# Substitutions in a minibinder directed at a rosid TIR domain-containing protein

The starting design is a 91-residue minibinder that lies with one β-strand paired against a strand of its target, a TIR domain-containing protein from rosids. All structures and outcomes described here are model predictions; none comes from an experiment.

Target sequence: MEAIKDSAATIAVISRRYADSRWCLEELARVVEYRKLLLPVFYQVDPSHVRKQKGPFEQDFLNLEERFGVEKVARWRRAMEKAGGISGWDSRIWE

Starting binder sequence: QKEGLTYEITDSPEFVVVLDDDDEEVEIDPDDPAAKKARKLVRAVIEDEAEKIGEENGVDKITVTIKRIVIRVSSDGDLAFMASVRFKLRN

The two are predicted to dock like this:
Amino acid sequence: MEAIKDSAATIAVISRRYADSRWCLEELARVVEYRKLLLPVFYQVDPSHVRKQKGPFEQDFLNLEERFGVEKVARWRRAMEKAGGISGWDSRIWE
Amino acid sequence: QKEGLTYEITDSPEFVVVLDDDDEEVEIDPDDPAAKKARKLVRAVIEDEAEKIGEENGVDKITVTIKRIVIRVSSDGDLAFMASVRFKLRN
């Protein structure tokens, strides 16, 4: 009888325009808030920019705050901070 | 390359696109360019992650099932997506 270990995970490919719409951020927030296993991929982006919402994400988050208000967006910023703090794939290192 | 370690990837996921204005999910053809791009990137990530898992756990075989890939396309064509996967570790 073989022992089998099962692990479910969510791979989130975080690219330059990930914060362009609230949909990606809502899904990311659900994964983080429910403490599900998250495997982030930092595709052509710096993980520190994801963690701090800087670089390519800075203007998109400012636009979101103008549209939805700072309080609503703070939840999405926290999800990005959590995701950016996970040791994940950085495509710039592997390409 | 690691002696005794093999990877098997079951790569027939359900591909879903999420429309901008609602939560409506639409299944798309696996041959759609967006589906092909998402699958290719997800496979590359899985292959690297399986290697790490194999090293960390000392197992002989890792089976990975890609269940579902949900795709969001930005207005400038950039893809964002999330994949639900399952790793099975065997000796």

The binder's fourth strand, from Leu79 to Leu89, makes backbone hydrogen bonds along target Lys5 to Ser15. On one side, the binder's helix covers target Ile11, Val13, Leu39 and Trp89. On the other, its second and third strands meet target Trp23 and Cys24, while binder Asp76 forms salt bridges with target Arg16 and Arg17.

Substitutions always refer to the binder. Each mutant is compared with the parent sequence, the best design up to that point.

## 1. Positions 18 and 81

With p.Val18Ile and p.Phe81Leu, the mutant performs like the parent sequence in silico and is not kept. Binder residue 18 still touches target Trp23, and residue 81 retains its backbone pairing and packing with target Val13. Both sites appear to tolerate another hydrophobic side chain.

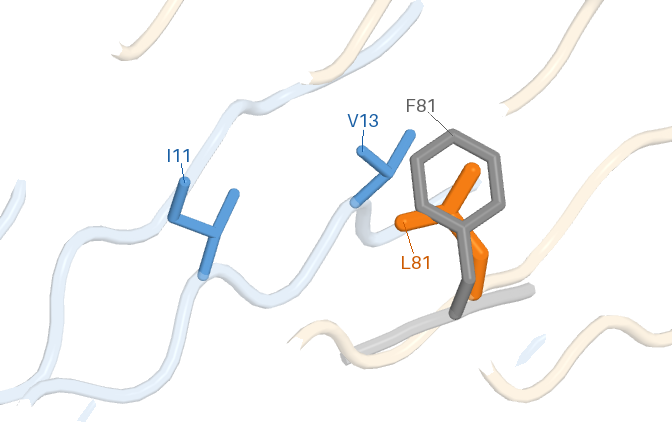
The p.Phe81Leu site beside target Ile11 and Val13, with the old side chain gray, the new one orange and target residues blue. The close-ups each come from a single predicted structure, whose polar contacts are dashed; the discussion ignores those that don't recur across predictions.

## 2. Positions 41, 76 and 83

The mutant carrying p.Leu41Val, p.Asp76Tyr and p.Ala83Leu underperforms in silico and is dropped. It cannot be placed reliably on the target, so its contacts are unknown. Shortening the helix residue against target Val13, removing the charge facing target Arg16 and Arg17, or adding bulk where the strand pairs with target Ile11 could each contribute.

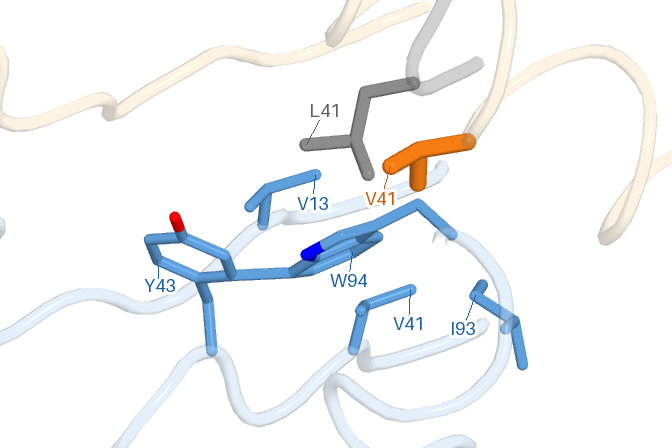
The p.Leu41Val site with target Val13, Tyr43 and Trp94.

## 3. Positions 42 and 83

Combining p.Val42Met with p.Ala83Lys is expected to give a weaker binder, and the parent sequence stands. Again, no dependable binding arrangement emerges. Both original residues lie near target Ile11, so longer side chains, one of them charged, may fit poorly beside this hydrophobic residue.

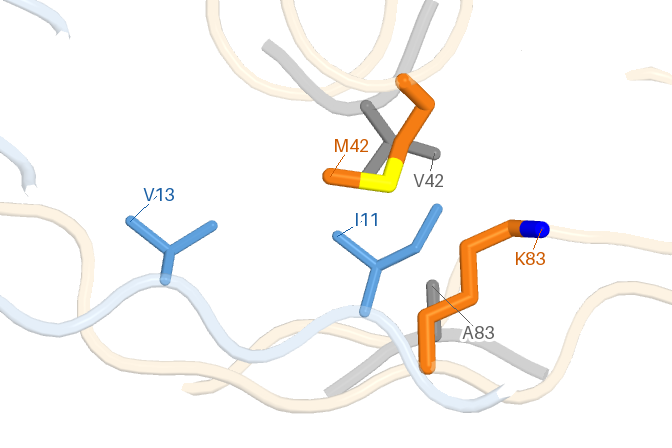
The p.Val42Met and p.Ala83Lys sites with target Ile11 and Val13.

## 4. Positions 41 and 76

The pair p.Leu41Tyr and p.Asp76Glu makes little difference in silico and is set aside. Binder Tyr41 packs against target Tyr43 and Trp94 instead of Val13, while binder Glu76 keeps the salt bridge to target Arg17 but not Arg16. Binder Asp78 also loses its hydrogen bond to target Ser15. The gains and losses may cancel.

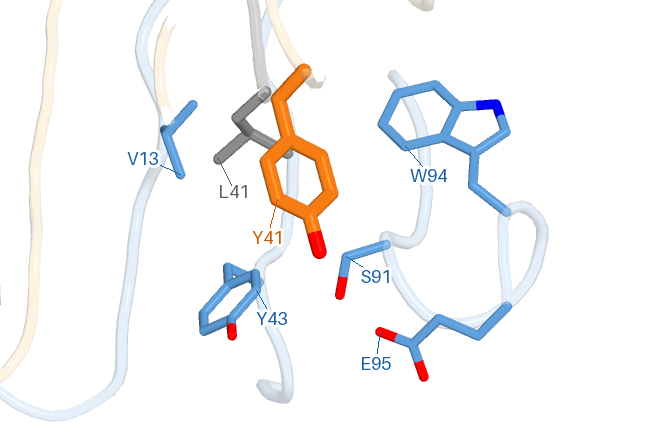
The p.Leu41Tyr site with target Val13, Tyr43 and Trp94.

## 5. Position 80

The p.Ala80Ser mutant is expected to be a stronger binder and becomes the parent sequence. Serine preserves alanine's packing on target Tyr18 and adds a hydrogen bond to target Ser15, while the backbone of binder Ser75 gains one to target Asp20. A small hydroxyl plausibly suits this polar end of the paired strands, despite some lost packing elsewhere.

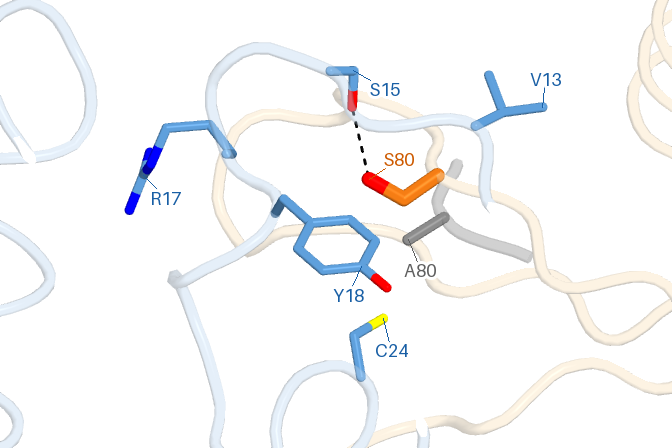
The p.Ala80Ser site with target Ser15, Arg17 and Tyr18.

## 6. Positions 52 and 72

Carrying p.Lys52Arg and p.Arg72Tyr, the mutant outperforms in silico, and both substitutions are retained. Binder Arg72 had a salt bridge to target Asp20, a hydrogen bond to Ser21 and packing on Cys24. Tyrosine gives up the polar links and rests on target Trp23 as well as Cys24, while binder Ser75 adds a hydrogen bond to target Asp20. Aromatic packing is the likelier explanation, since binder residue 52 makes no lasting contact, but the two changes are not separated.

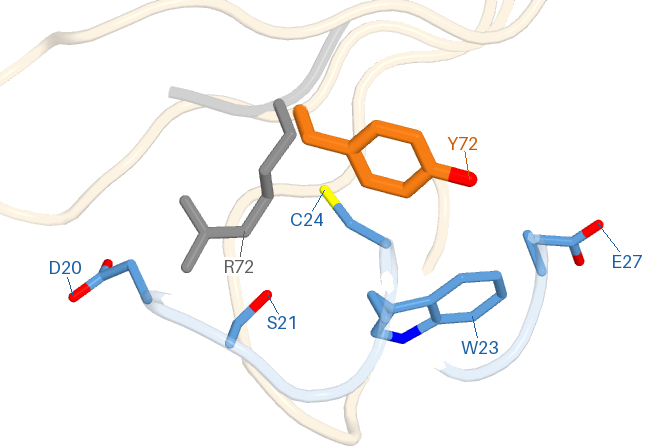
The p.Arg72Tyr site with target Asp20, Ser21, Trp23 and Cys24.

## 7. Positions 72, 74 and 86

Together, p.Tyr72Phe, p.Ser74Glu and p.Arg86Tyr are expected to make a far weaker binder and are discarded. Binder Phe72 keeps the aromatic contacts, and residue 86 shifts from target Asp6 to Ala8. Binder Glu74, however, loses serine's packing on target Arg17 and Asp20, and neighboring Ser75 loses its hydrogen bonds. A larger, acidic side chain near target Asp20 may unsettle this loop.

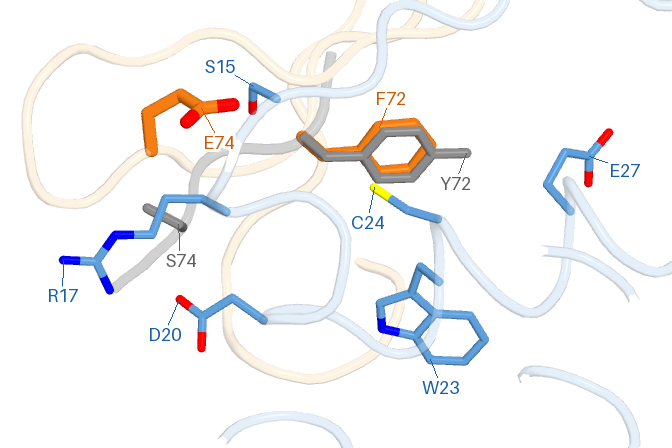
The p.Tyr72Phe and p.Ser74Glu sites with target Arg17, Asp20, Trp23 and Cys24.

## 8. Position 84

On its own, p.Ser84Asp leaves predicted binding essentially unchanged and is not adopted. Serine only grazes target Ala9, whereas aspartate hydrogen-bonds to target Thr10; binder Glu49 meanwhile loses contact with target Trp89. An added hydrogen bond need not bring a net gain.

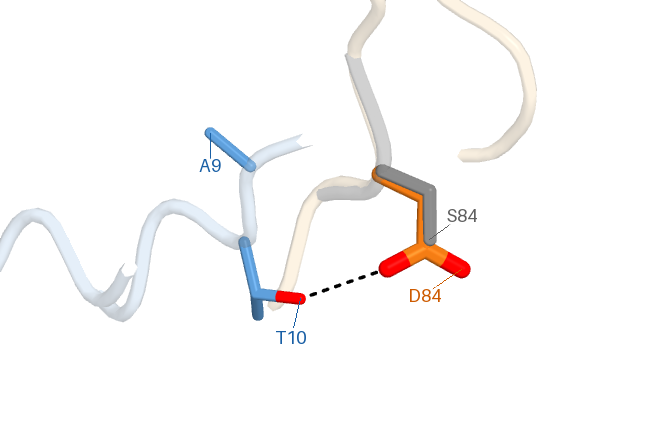
The p.Ser84Asp site with target Ala9 and Thr10.

## 9. Positions 72, 79 and 86

A weaker binder is expected from p.Tyr72Glu, p.Leu79Thr and p.Arg86Thr, so none is kept. Binder Glu72 hydrogen-bonds to target Ser21 but abandons Trp23, and binder Ser75 again loses target Asp20. Binder Thr79 retains the backbone bond to target Ser15, while Thr86 scarcely reaches the target. The result fits a preference for an aromatic residue at 72, without isolating it.

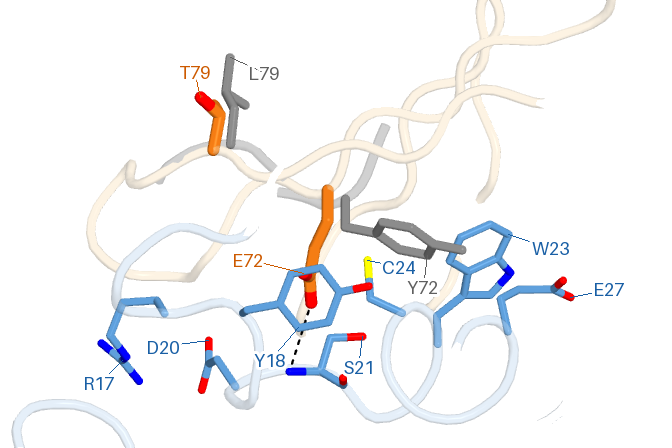
The p.Tyr72Glu and p.Leu79Thr sites with target Tyr18, Ser21, Trp23 and Cys24.

## 10. Position 86

The p.Arg86Leu mutant matches the parent sequence in silico and does not replace it. Packing moves from target Asp6 to Ala8. Arginine therefore seems dispensable, which suggests that its removal alone does not explain mutants 7 and 9.

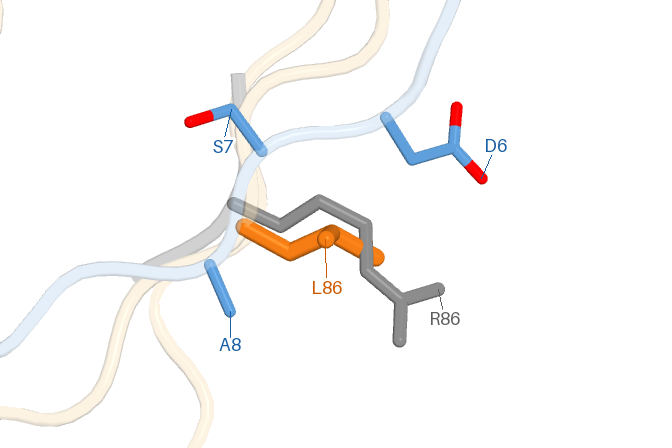
The p.Arg86Leu site with target Asp6, Ser7 and Ala8.

## 11. Positions 41 and 90

With p.Leu41Ile and p.Arg90Leu, the mutant outperforms in silico and takes over as the parent sequence. Binder Leu41 had come to rest on target Tyr43; isoleucine reaches Val13 and Trp94 too, its branched shape perhaps fitting this hydrophobic patch better. Binder Leu90 touches target Ala3, where arginine had no stable partner. Either substitution could supply the gain.

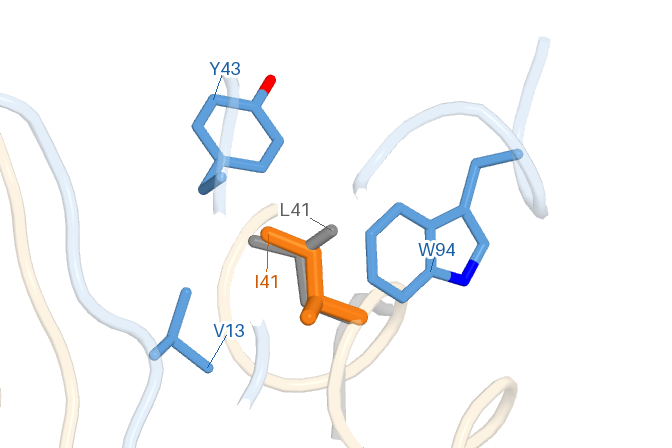
The p.Leu41Ile site with target Val13, Tyr43 and Trp94.

## 12. Positions 19, 27 and 44

The combination of p.Leu19Glu, p.Glu27Pro and p.Ala44Arg is expected to be a stronger binder and is carried forward. Binder residues 19 and 27 make no persistent target contact, and residue 44 packs on target Trp94 before and after. A backbone hydrogen bond from binder Asp20 to target Ser21 appears as other packing is lost. These contacts do not clearly explain the improvement.

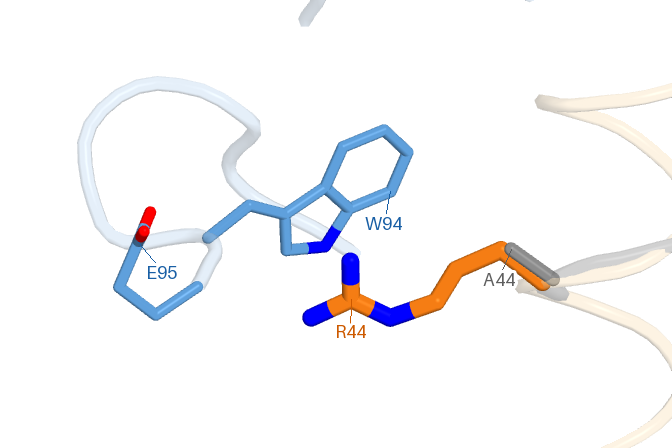
The p.Ala44Arg site with target Trp94 and Glu95.

## 13. Positions 17 and 88

Introducing p.Val17Leu and p.Lys88Arg has no clear effect in silico, and the parent sequence remains. Binder residue 17 has no regular target partner, and Arg88 only brushes target Lys5 and Asp6. Binder Val18 loses its contact with target Trp23 at no evident cost.

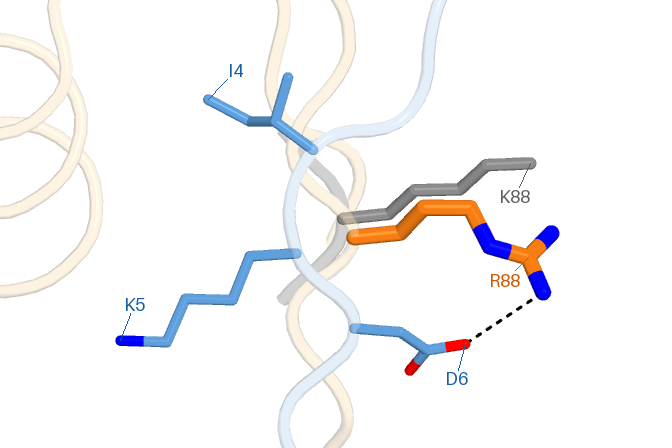
The p.Lys88Arg site with target Ile4, Lys5 and Asp6.

## 14. Positions 78, 83 and 89

The mutant with p.Asp78Ser, p.Ala83Glu and p.Leu89Phe underperforms by a wide margin in silico and is rejected. Binder Asp78 had hydrogen bonds to target Ser15 and the Arg17 backbone, plus a salt bridge to Arg16; serine sustains none of them. Binder Glu83 places a charge against hydrophobic target Ile11, while Phe89 extends backbone pairing to target Ile4. The lost polar network and the misplaced charge are both plausible causes.

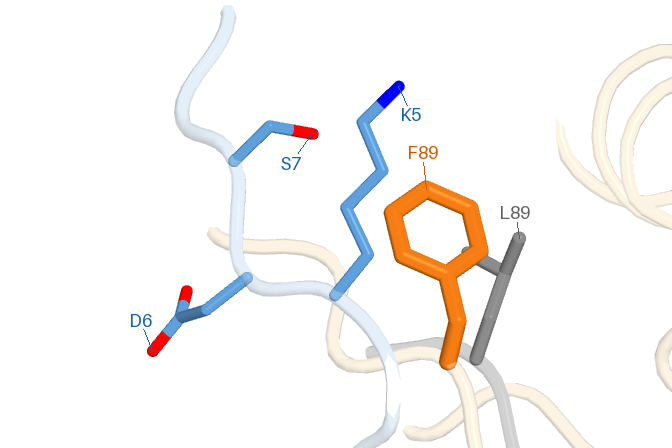
The p.Leu89Phe site with target Lys5, Asp6 and Ser7.

## 15. Positions 23 and 88

Predicted binding holds level with p.Asp23Glu and p.Lys88Arg, and neither is retained. Binder residue 23 stays against target Trp23. Binder Arg88 now forms a salt bridge with target Asp6, which lysine lacked, but such pairs may be worth little at the edge of an interface.

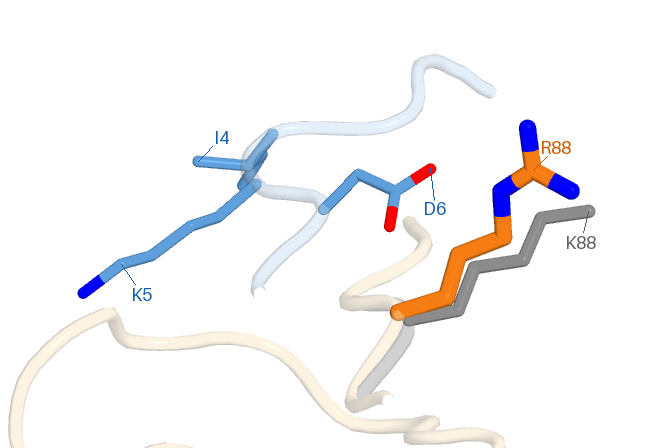
The p.Lys88Arg site with target Ile4, Lys5 and Asp6.

## 16. Positions 49, 79 and 89

The substitutions p.Glu49His, p.Leu79Ile and p.Leu89Phe are expected to yield a weaker binder and are left behind. Binder His49 keeps target Trp89 but loses Leu39, and Ile79 preserves the backbone bond to target Ser15. Binder Phe89 reaches target Trp94, while the helix loses packing through Lys37, Ile41 and Arg44. A less well seated helix may be responsible.

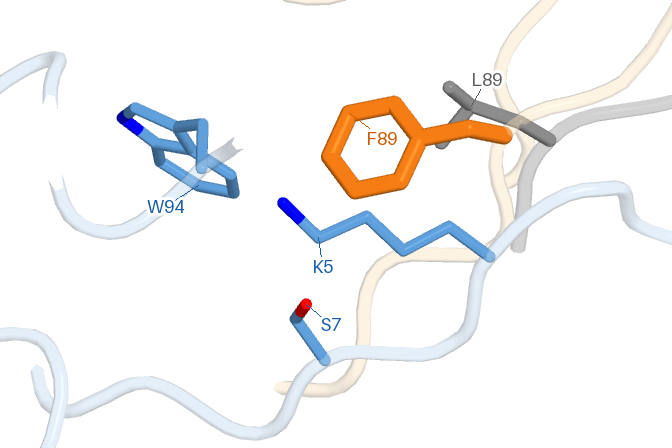
The p.Leu89Phe site with target Lys5, Ser7 and Trp94.

## 17. Positions 23 and 53

With p.Asp23Glu and p.Ile53Leu, the mutant is on a par with the parent sequence in silico and is not taken up. Both substitutions are conservative: binder residue 23 still lies against target Trp23, and helix residue 53 makes no sustained target contact.

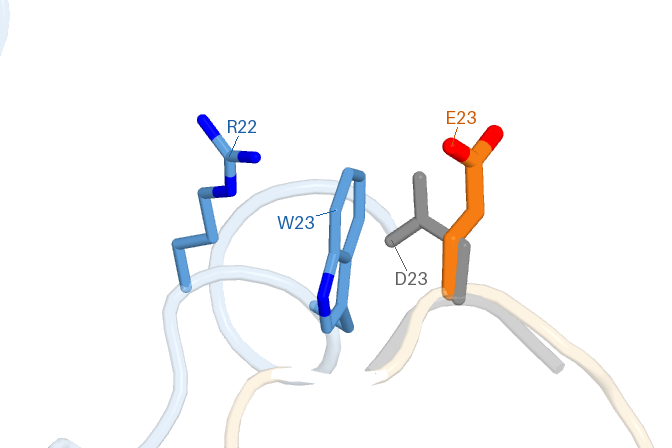
The p.Asp23Glu site with target Arg22 and Trp23.

## The resulting design

The best design is mutant 12, which far outperforms the starting design in silico and has a confidently predicted interface. It carries p.Leu19Glu, p.Glu27Pro, p.Leu41Ile, p.Ala44Arg, p.Lys52Arg, p.Arg72Tyr, p.Ala80Ser and p.Arg90Leu.

Final binder sequence: QKEGLTYEITDSPEFVVVEDDDDEEVPIDPDDPAAKKARKIVRRVIEDEAERIGEENGVDKITVTIKRIVIYVSSDGDLSFMASVRFKLLN

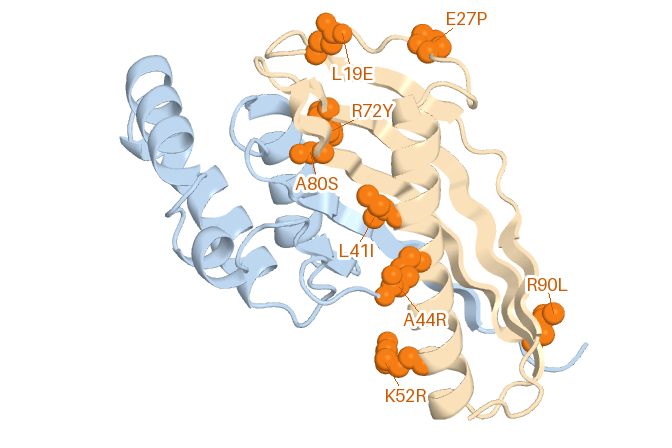
The final complex, with the target pale blue, the binder pale orange and side chains that differ from the start as orange spheres.

## What the target asks of a binder

The predictions favor a strand paired with target Lys5 to Ser15 through binder residues 79, 81, 83, 85, 87 and 89. Beside it, they favor hydrophobic helix residues, Ile41 and Val45, over the patch formed by target Ile11, Val13, Leu39, Tyr43, Trp89 and Trp94, with binder Asp48 and Glu49 bordering target Trp89.

Around target Ser15 to Asp20, the preferred binder residues are acidic at 76 and 78 and small and polar at 74, 75 and 80. Tyrosine at 72 suits target Trp23 and Cys24. Only Ser80 shows its predicted benefit in isolation. Binder positions 84, 86 and 88 appear more permissive.

The predictions argue against bulk or charge at binder position 83, glutamate at 72 or 74, phenylalanine at 89, and loss of the negative charges facing target Arg16 and Arg17, although each of these is seen only alongside other substitutions.